The starting design was a 66-residue minibinder modelled against a bacterial SH3b domain-containing protein. All structures and binding effects described here were computed, and none was measured.

Target sequence: MKRYLYIPLVFLMFSSAMRAEKIPLPRFVSLRPDEVNARVGPGPNYPVEWVYLKTGLPVEVTAEFDTWRKIRDSENAESWVHQSMICSKRHAIVQGGETILFGEMDINSRPLVRLQQGVVVELLKCRDEWCQIRIYDFKGWIPRKYLWGLYPHENIG

Starting binder sequence: MADWHVIPPGERIRIPPDDGDPEERRAKWREAALDAAIELAEKYDLRLVDISPDPDGFLIRLRPRD

Computed backbone of the complex, before any changes:
């Protein structure tokens, strides 16, 4: 009974590779539930300052403390939320007034829908100066400059 | 013909805690969003022919006047 036992070493190496990588700050995330208590400080004993009402609202995480995240919204308000209130799915807000969602990455392509300022959209892909977004049953392309909720030159999707 | 527009739901992204009756608040915001859709139609000299409310906003269709 002299058989090699090498499976445990491979299993240990595989387990180590499952560790999550740190995601740097600042970063954009989305609010997950349809109501989020945002507090003046990082803990459940701090008073609620705001209640956020928009599922999928993009916010920037600017600081962390324990299980709490400091967020900045599109109006530049800052407050603290529990980490369970955010997710990595990406959204953006239309800024700079009315804009157009195009069928292709070309301002001369077919216009699909007009988006008013303040509309929240799902980000599917961002490359160069364009993002592909979804809203209602529309999927198309918009110049990244009309979106709040992503960094310059950030690739998404 | 493909003059679809999306407007925001008329609600603020955040409110103070304990800001009154939620259903009364939502009704007021829905009314404000409808008013915004009518104003948009008047601004472009178009007629509002369809409106579909949804958590992401209002999807509206504006068409030329006959």
């Amino acid at each position: 009974m002299k058989r090699y036992l090498y499976i445990p070493l491979v299993f240990l190496m595989f387990s180590s590779a499952m560790r999550a990588e740190k995601i740097p700050l600042p970063r954009f995330v989305s609010l997950r539930p349809d109501e989020v208590n945002a507090r003046v400080g990082p803990g459940p004993n701090y008073p609620v300052e705001w209640v956020y009402l928009k599922t999928g609202l993009p916010v920037e995480v600017t600081a962390e403390f324990d299980t709490w995240r400091k967020i900045r919204d599109s109006e530049n308000a800052e407050s603290w939320v529990h980490q369970s209130m955010i997710c990595s799915k990406r959204h953006a807000i239309v800024q700079g007034g009315e804009t157009i969602l195009f069928g292709e990455m070309d301002i001369n392509s077919r216009p699909l829908v007009r988006l008013q300022q303040g509309v929240v959209v799902e980000l599917l892909k961002c490359r160069d100066e364009w993002c592909q977004i979804r809203i209602y049953d529309f999927k198309g392309w918009i110049p990244r400059k009309y979106l709040w909720g992503l960094y310059p030159h950030e690739n998404i999707g | 013909m493909a003059d679809w527009h999306v407007i925001p739901p008329g609600e603020r992204i955040r409110i103070p805690p304990d800001d009154g009756d939620p259903e009364e608040r939502r009704a007021k915001w829905r009314e404000a969003a409808l008013d915004a859709a009518i104003e948009l139609a008047e601004k472009y000299d178009l007629r509002l022919v369809d409106i579909s409310p949804d958590p992401d906003g209002f999807l509206i269709r504006l068409r030329p006047r006959d």

The binder's first strand ran alongside target R114 and Q116, with V6 hydrogen-bonding to their backbone and packing against target L115, V119 and Y136. In the following loop, binder I13 and I15 paired with the backbone of target L53 and V51, while R14 formed salt bridges with target D73 and E75. Binder residues from D54 to L59 met target K54, Y136 and F138. Each mutant carried swaps in the binder and was compared with the current lead, initially this design.

## Mutant 1: L40F

L40F sharply decreased predicted affinity. L40, in the binder's first helix, had rested against target Q116, and the mutant could not be placed reliably. The larger ring may have fitted this space poorly.

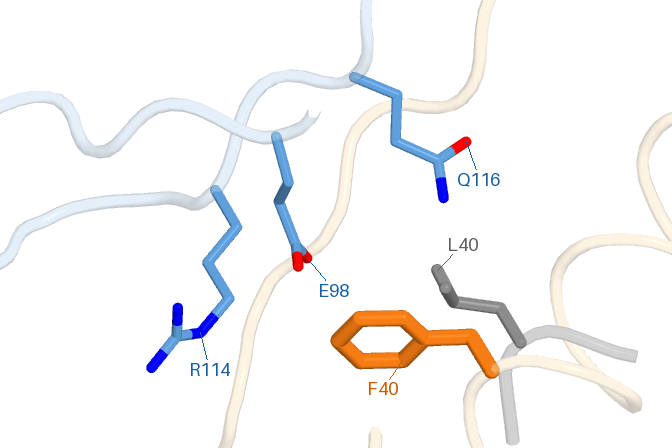
L40F near target E98, R114 and Q116, with the old side chain gray, the new one orange and target residues blue. Only one of the repeated predictions is pictured each time, with dashes for its possible hydrogen bonds; some don't hold up in repeat predictions, and the text doesn't count them.

## Mutant 2: R14H

With R14H, predicted binding was much weaker, and no dependable pose emerged. Shorter and mostly neutral, histidine probably could not replace arginine's salt bridges to target D73 and E75.

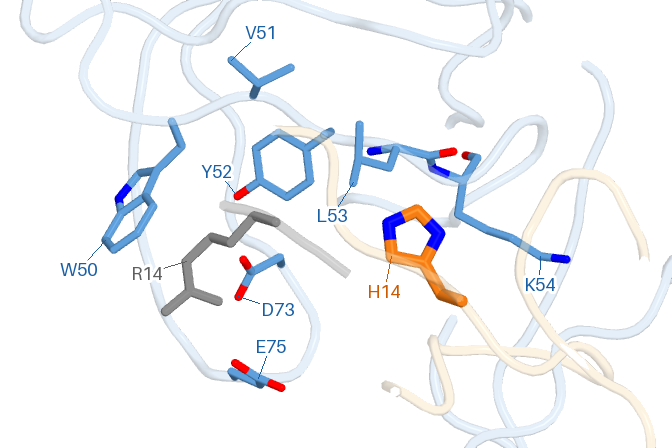
R14H laid onto the earlier pose, near target W50, Y52, D73 and E75.

## Mutant 3: R25Y and L40I

Combining R25Y and L40I in the first helix caused a large decrease in predicted affinity and left the pose uncertain. R25 had only grazed target L53. The swaps were not separated, although the result was consistent with a preference for leucine's shape beside target Q116.

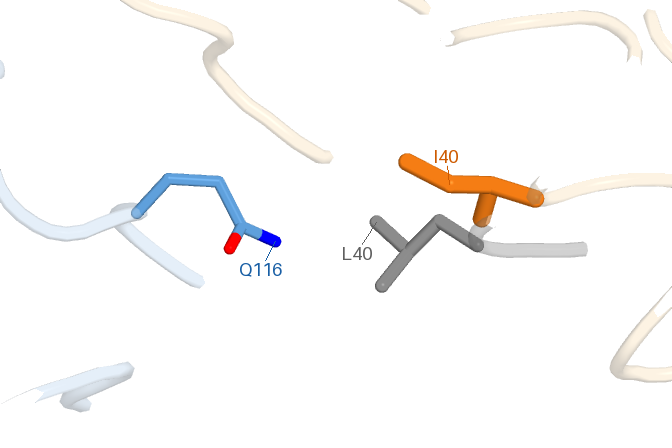
L40I beside target Q116.

## Mutant 4: E11V and F58W

E11V with F58W gave far weaker predicted binding and no reliable placement. Loop residue E11 had scarcely met target L53, and third-strand F58 had only brushed target Y136, so the contacts did not explain the loss.

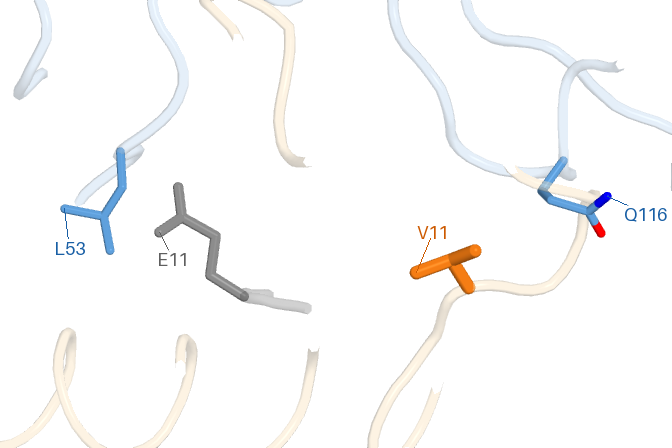
E11V laid onto the earlier pose, near target L53 and Q116.

## Mutant 5: V6A and R14L

Predicted affinity fell steeply with V6A and R14L, and the binder's position became uncertain. Alanine offered less bulk for target L115, V119 and Y136, while leucine had no charge for target D73 and E75. Either could have contributed.

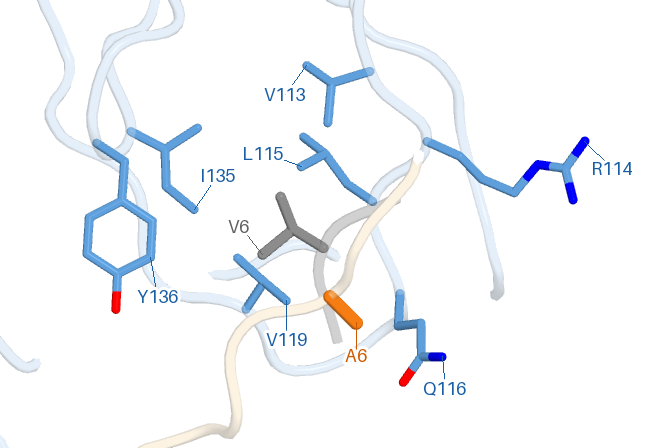
V6A near target L115, V119 and Y136.

## Mutant 6: I15R

I15R weakened predicted binding. The arginine kept the loop's backbone bond to target V51 and its packing on L53, and added V51 packing and a salt bridge to target E35. Meanwhile, binder H5 replaced W4 as the backbone partner of target R114, and W4 left target F138. The local gains did not account for the outcome.

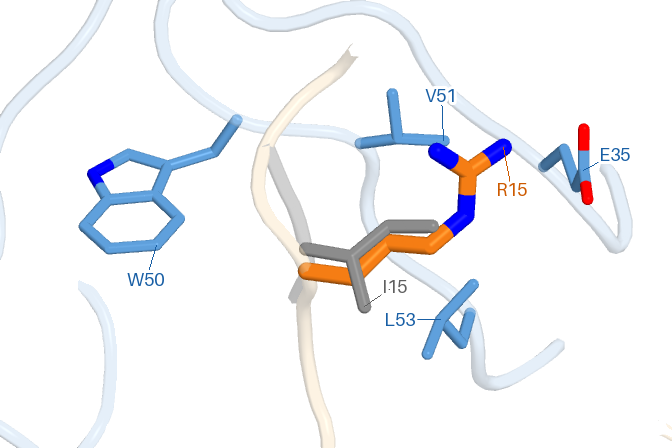
I15R near target E35, V51 and L53.

## Mutant 7: D54T

D54T increased predicted affinity and became the current lead. Aspartate at this loop position had only packed against target Y136; threonine, with its methyl and hydroxyl groups, both packed and hydrogen-bonded there, a plausible source of the gain.

The first strand also slid by one residue. Binder H5 took over the backbone bond to target R114, and I7 replaced V6 among target L115, V119 and Y136. A similar shift at H5 had accompanied I15R, so that movement alone did not ensure stronger predicted binding.

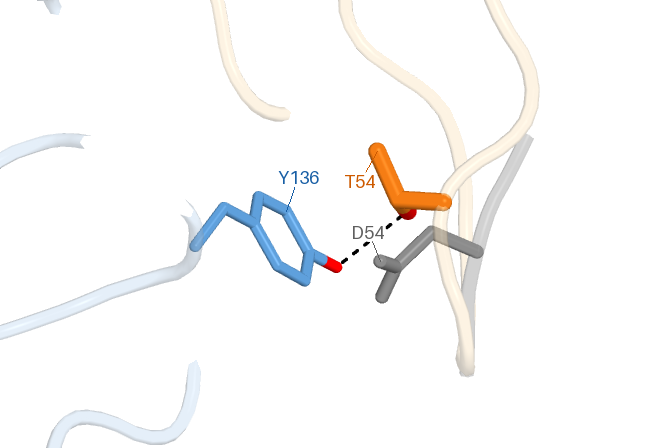
D54T beside target Y136.

## Mutant 8: V6A

On the new lead, V6A made predicted binding much weaker. Valine had packed against target R114 and Q116. Alanine instead bonded to their backbone and touched target V119 as the strand slid back. This probably left too small a side chain in the hydrophobic site that binder I7 had filled.

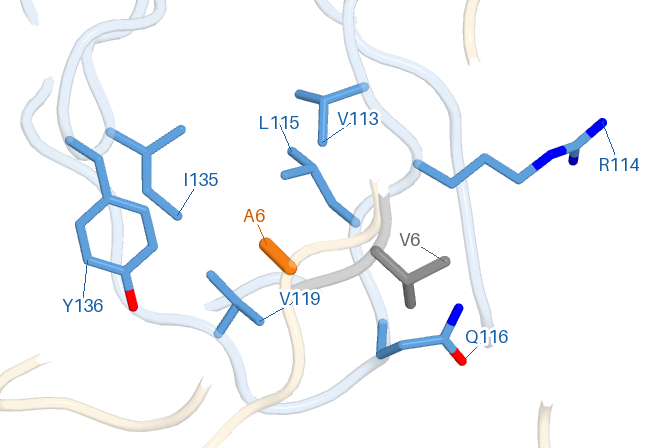
V6A near target R114, Q116 and V119.

## Mutant 9: I15N and Y44R

A large drop in predicted affinity followed I15N and Y44R. The pose shifted, and N15 met target V48 and E49 instead of V51 and L53. In the helix, R44 formed a salt bridge with target E98, which tyrosine had hardly reached. That bridge apparently did not offset the displaced loop, though neither swap was tested alone.

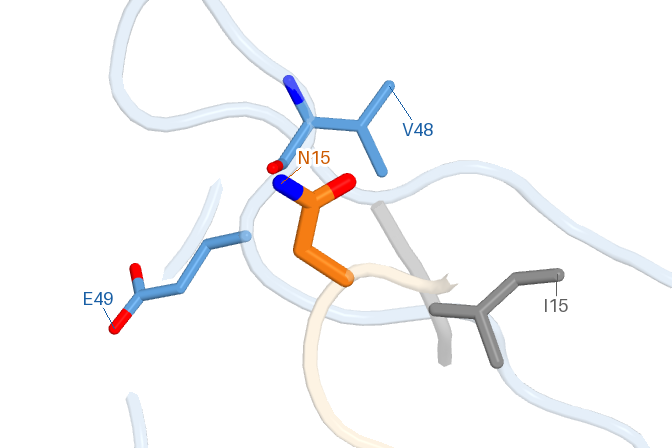
I15N near target V48 and E49, with the old binder laid onto the new pose.

## Mutant 10: D56E

Predicted binding was weaker with D56E. The longer loop side chain still packed against target Y136 but lost aspartate's hydrogen bond to it, and binder P55 lost its contact with the same tyrosine. The extra methylene may have disturbed the loop's fit.

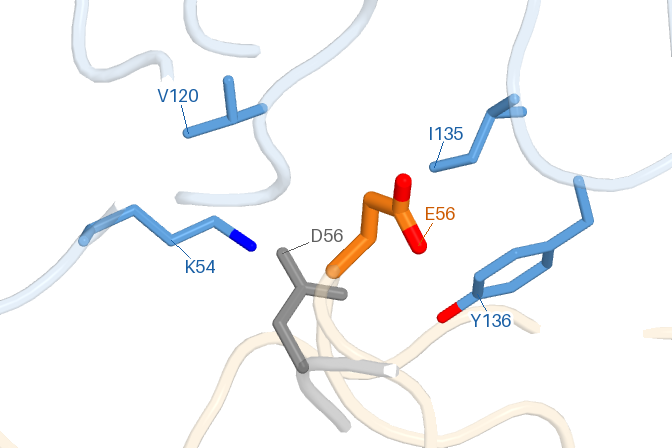
D56E near target K54, I135 and Y136.

## Mutant 11: I7K and R14Q

I7K and R14Q together greatly decreased predicted affinity, leaving no trustworthy pose. Lysine brought charge to a position surrounded by target V113, L115, V119, I135, Y136 and F138, while glutamine removed the charge facing target D73 and E75. Both were plausible causes.

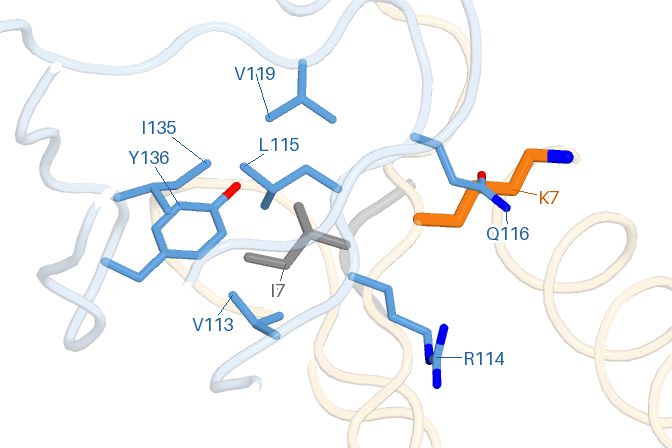
I7K laid onto the earlier pose, near target L115, V119, I135 and Y136.

## Mutant 12: P8T and R14Y

The P8T and R14Y mutant had far weaker predicted binding. T8 packed on target Q116, which proline had only skimmed. Y14 retained packing on target W50 and Y52, but a hydrogen bond to E75 replaced the salt bridges. Lost charge was the likelier cause, though the swaps were not separated.

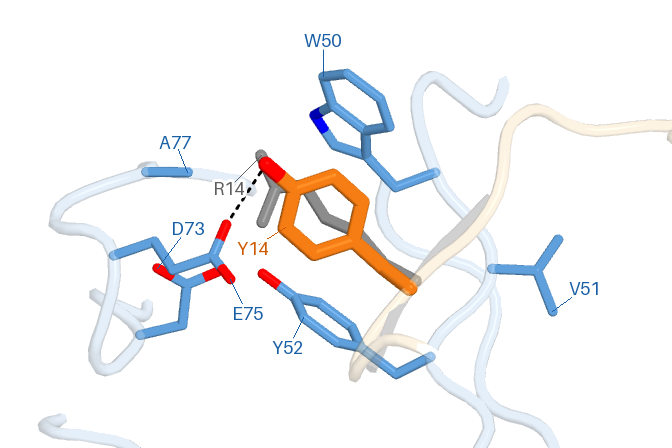
R14Y near target W50, Y52, D73 and E75.

## Mutant 13: P17H

P17H decreased predicted affinity. Histidine stayed against target V48 but exchanged packing on target E49 for a backbone hydrogen bond. Proline's rigidity may have served this loop better than the added bond.

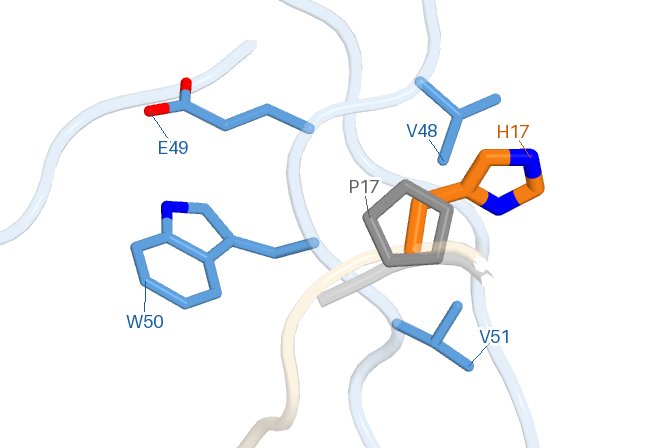
P17H near target V48 and E49.

## Mutant 14: V6I

V6I left predicted binding about the same and was not kept. Isoleucine packed against target R114 and Q116 as valine had, suggesting that either branched side chain suited this strand position.

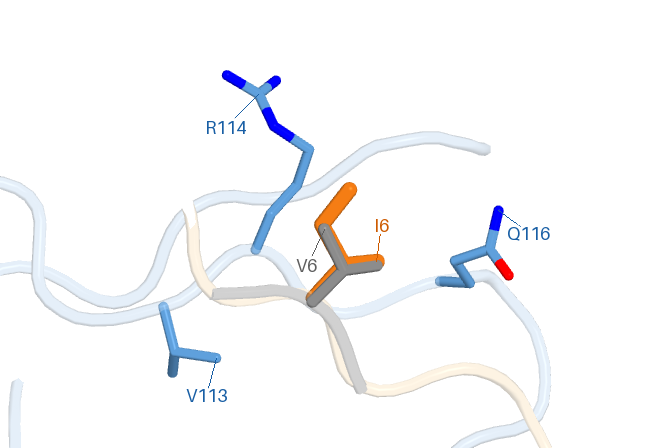
V6I near target V113, R114 and Q116.

## Mutant 15: R14L

R14L alone produced a steep decrease in predicted affinity, with no reliable pose. Leucine could not form salt bridges with target D73 and E75, again pointing to a need for positive charge here.

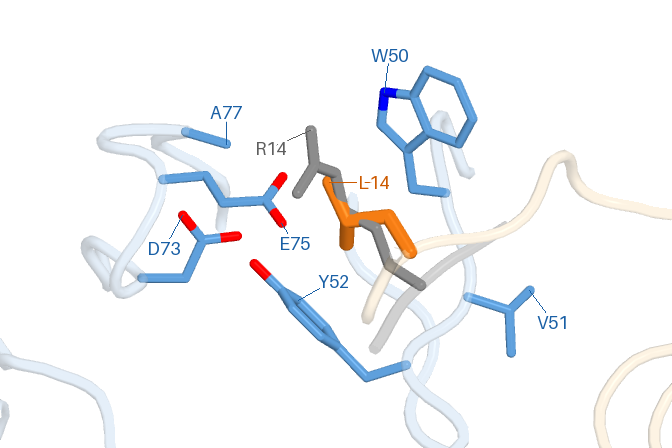
R14L near target W50, Y52, D73 and E75.

## Mutant 16: I13M

Predicted affinity was essentially unchanged by I13M, and isoleucine stayed in the current lead. Methionine preserved the backbone bond to target L53 and packing on L57, D73 and E75. Its added contact with target K54 brought no evident benefit.

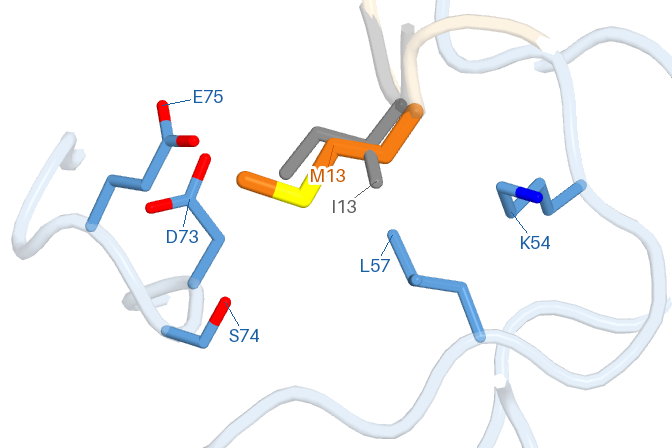
I13M near target K54, L57, D73 and E75.

## Mutant 17: I15V and P17N

Pairing I15V with P17N weakened predicted binding. Valine retained the contacts with target V51 and L53, while asparagine, like histidine earlier, traded packing on target E49 for a backbone bond. Losing proline may have mattered again, but a cost from the smaller valine could not be excluded.

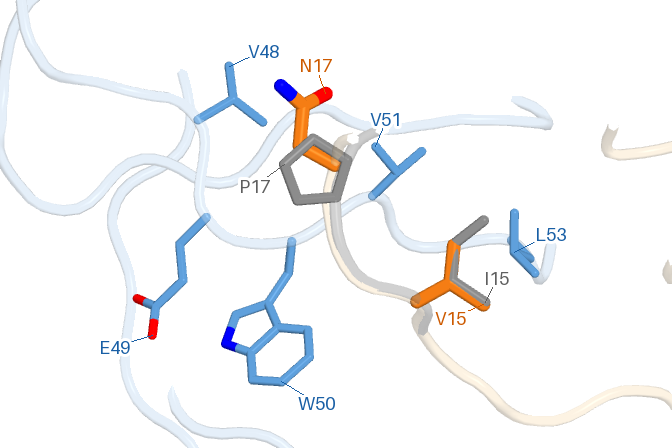
I15V and P17N near target V48, E49, V51 and L53.

## Mutant 18: W4M

W4M made no appreciable difference to predicted affinity and was not carried forward. Both side chains lay against target R114, so the aromatic ring appeared dispensable at this end of the strand.

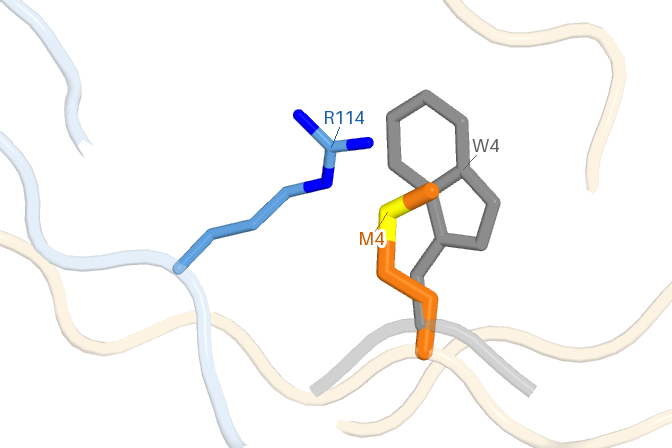
W4M beside target R114.

## Mutant 19: H5I and P8F

With H5I and P8F, predicted binding was stronger, and this mutant became the current lead. I5 kept the backbone bond to target R114 and packing on V113, but lost contact with F138. F8 packed against target Q116, binder P9 moved from Q116 to V119, and binder D56 lost its side-chain hydrogen bond to target Y136. Isoleucine's preference for strands and phenylalanine's broader surface may both have helped, but neither was tested alone.

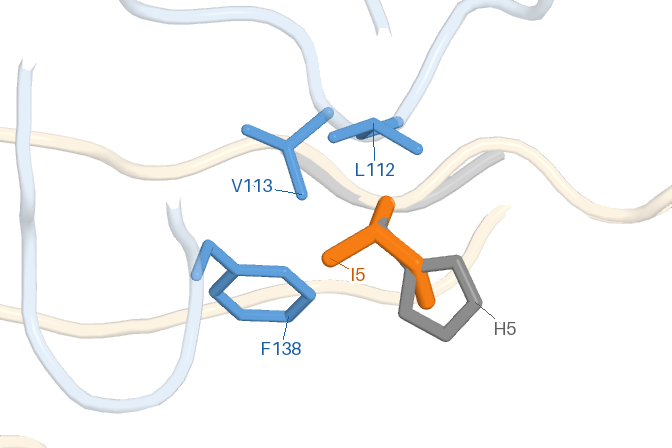
H5I near target L112, V113 and F138.

## The final design and the target's preferences

The best design carried H5I, P8F and D54T. Its predicted binding was far stronger than that of the starting design, and its interface was modelled with confidence.

Final binder sequence: MADWIVIFPGERIRIPPDDGDPEERRAKWREAALDAAIELAEKYDLRLVDISPTPDGFLIRLRPRD

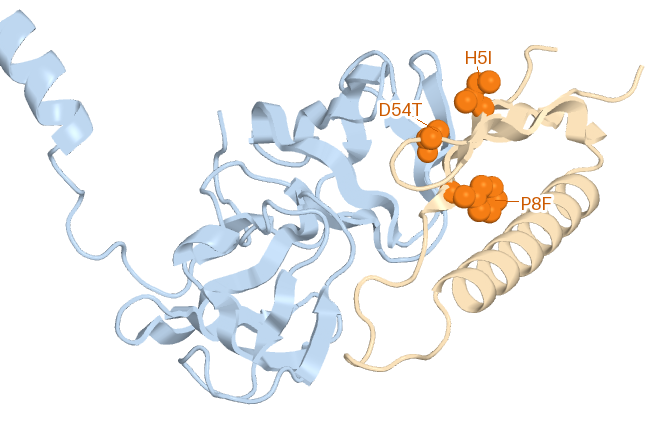
The final complex, with the target pale blue, the binder pale orange and side chains that differ from the start as orange spheres.

The predictions favored a binder strand paired with the backbone of target R114 and Q116, with I7 filling the hydrophobic site around target L115, V119, I135 and Y136. Around it, they favored valine or isoleucine at binder position 6 and the combination of I5 and F8, while position 4 tolerated methionine.

In the adjoining binder loop, they favored arginine at 14 facing target D73 and E75; every mutant lacking it had much weaker predicted binding. Hydrophobic residues at 13 and 15 suited backbone pairing with target L53 and V51, and proline was preferred at 17. Beside target Y136, the predictions favored threonine at binder position 54 and aspartate over glutamate at 56.

They argued against alanine at binder position 6, replacing binder L40 and, less conclusively, charge at position 7. New salt bridges to target E35 or E98 appeared only in mutants with lower predicted affinity, so added contacts alone were a poor guide.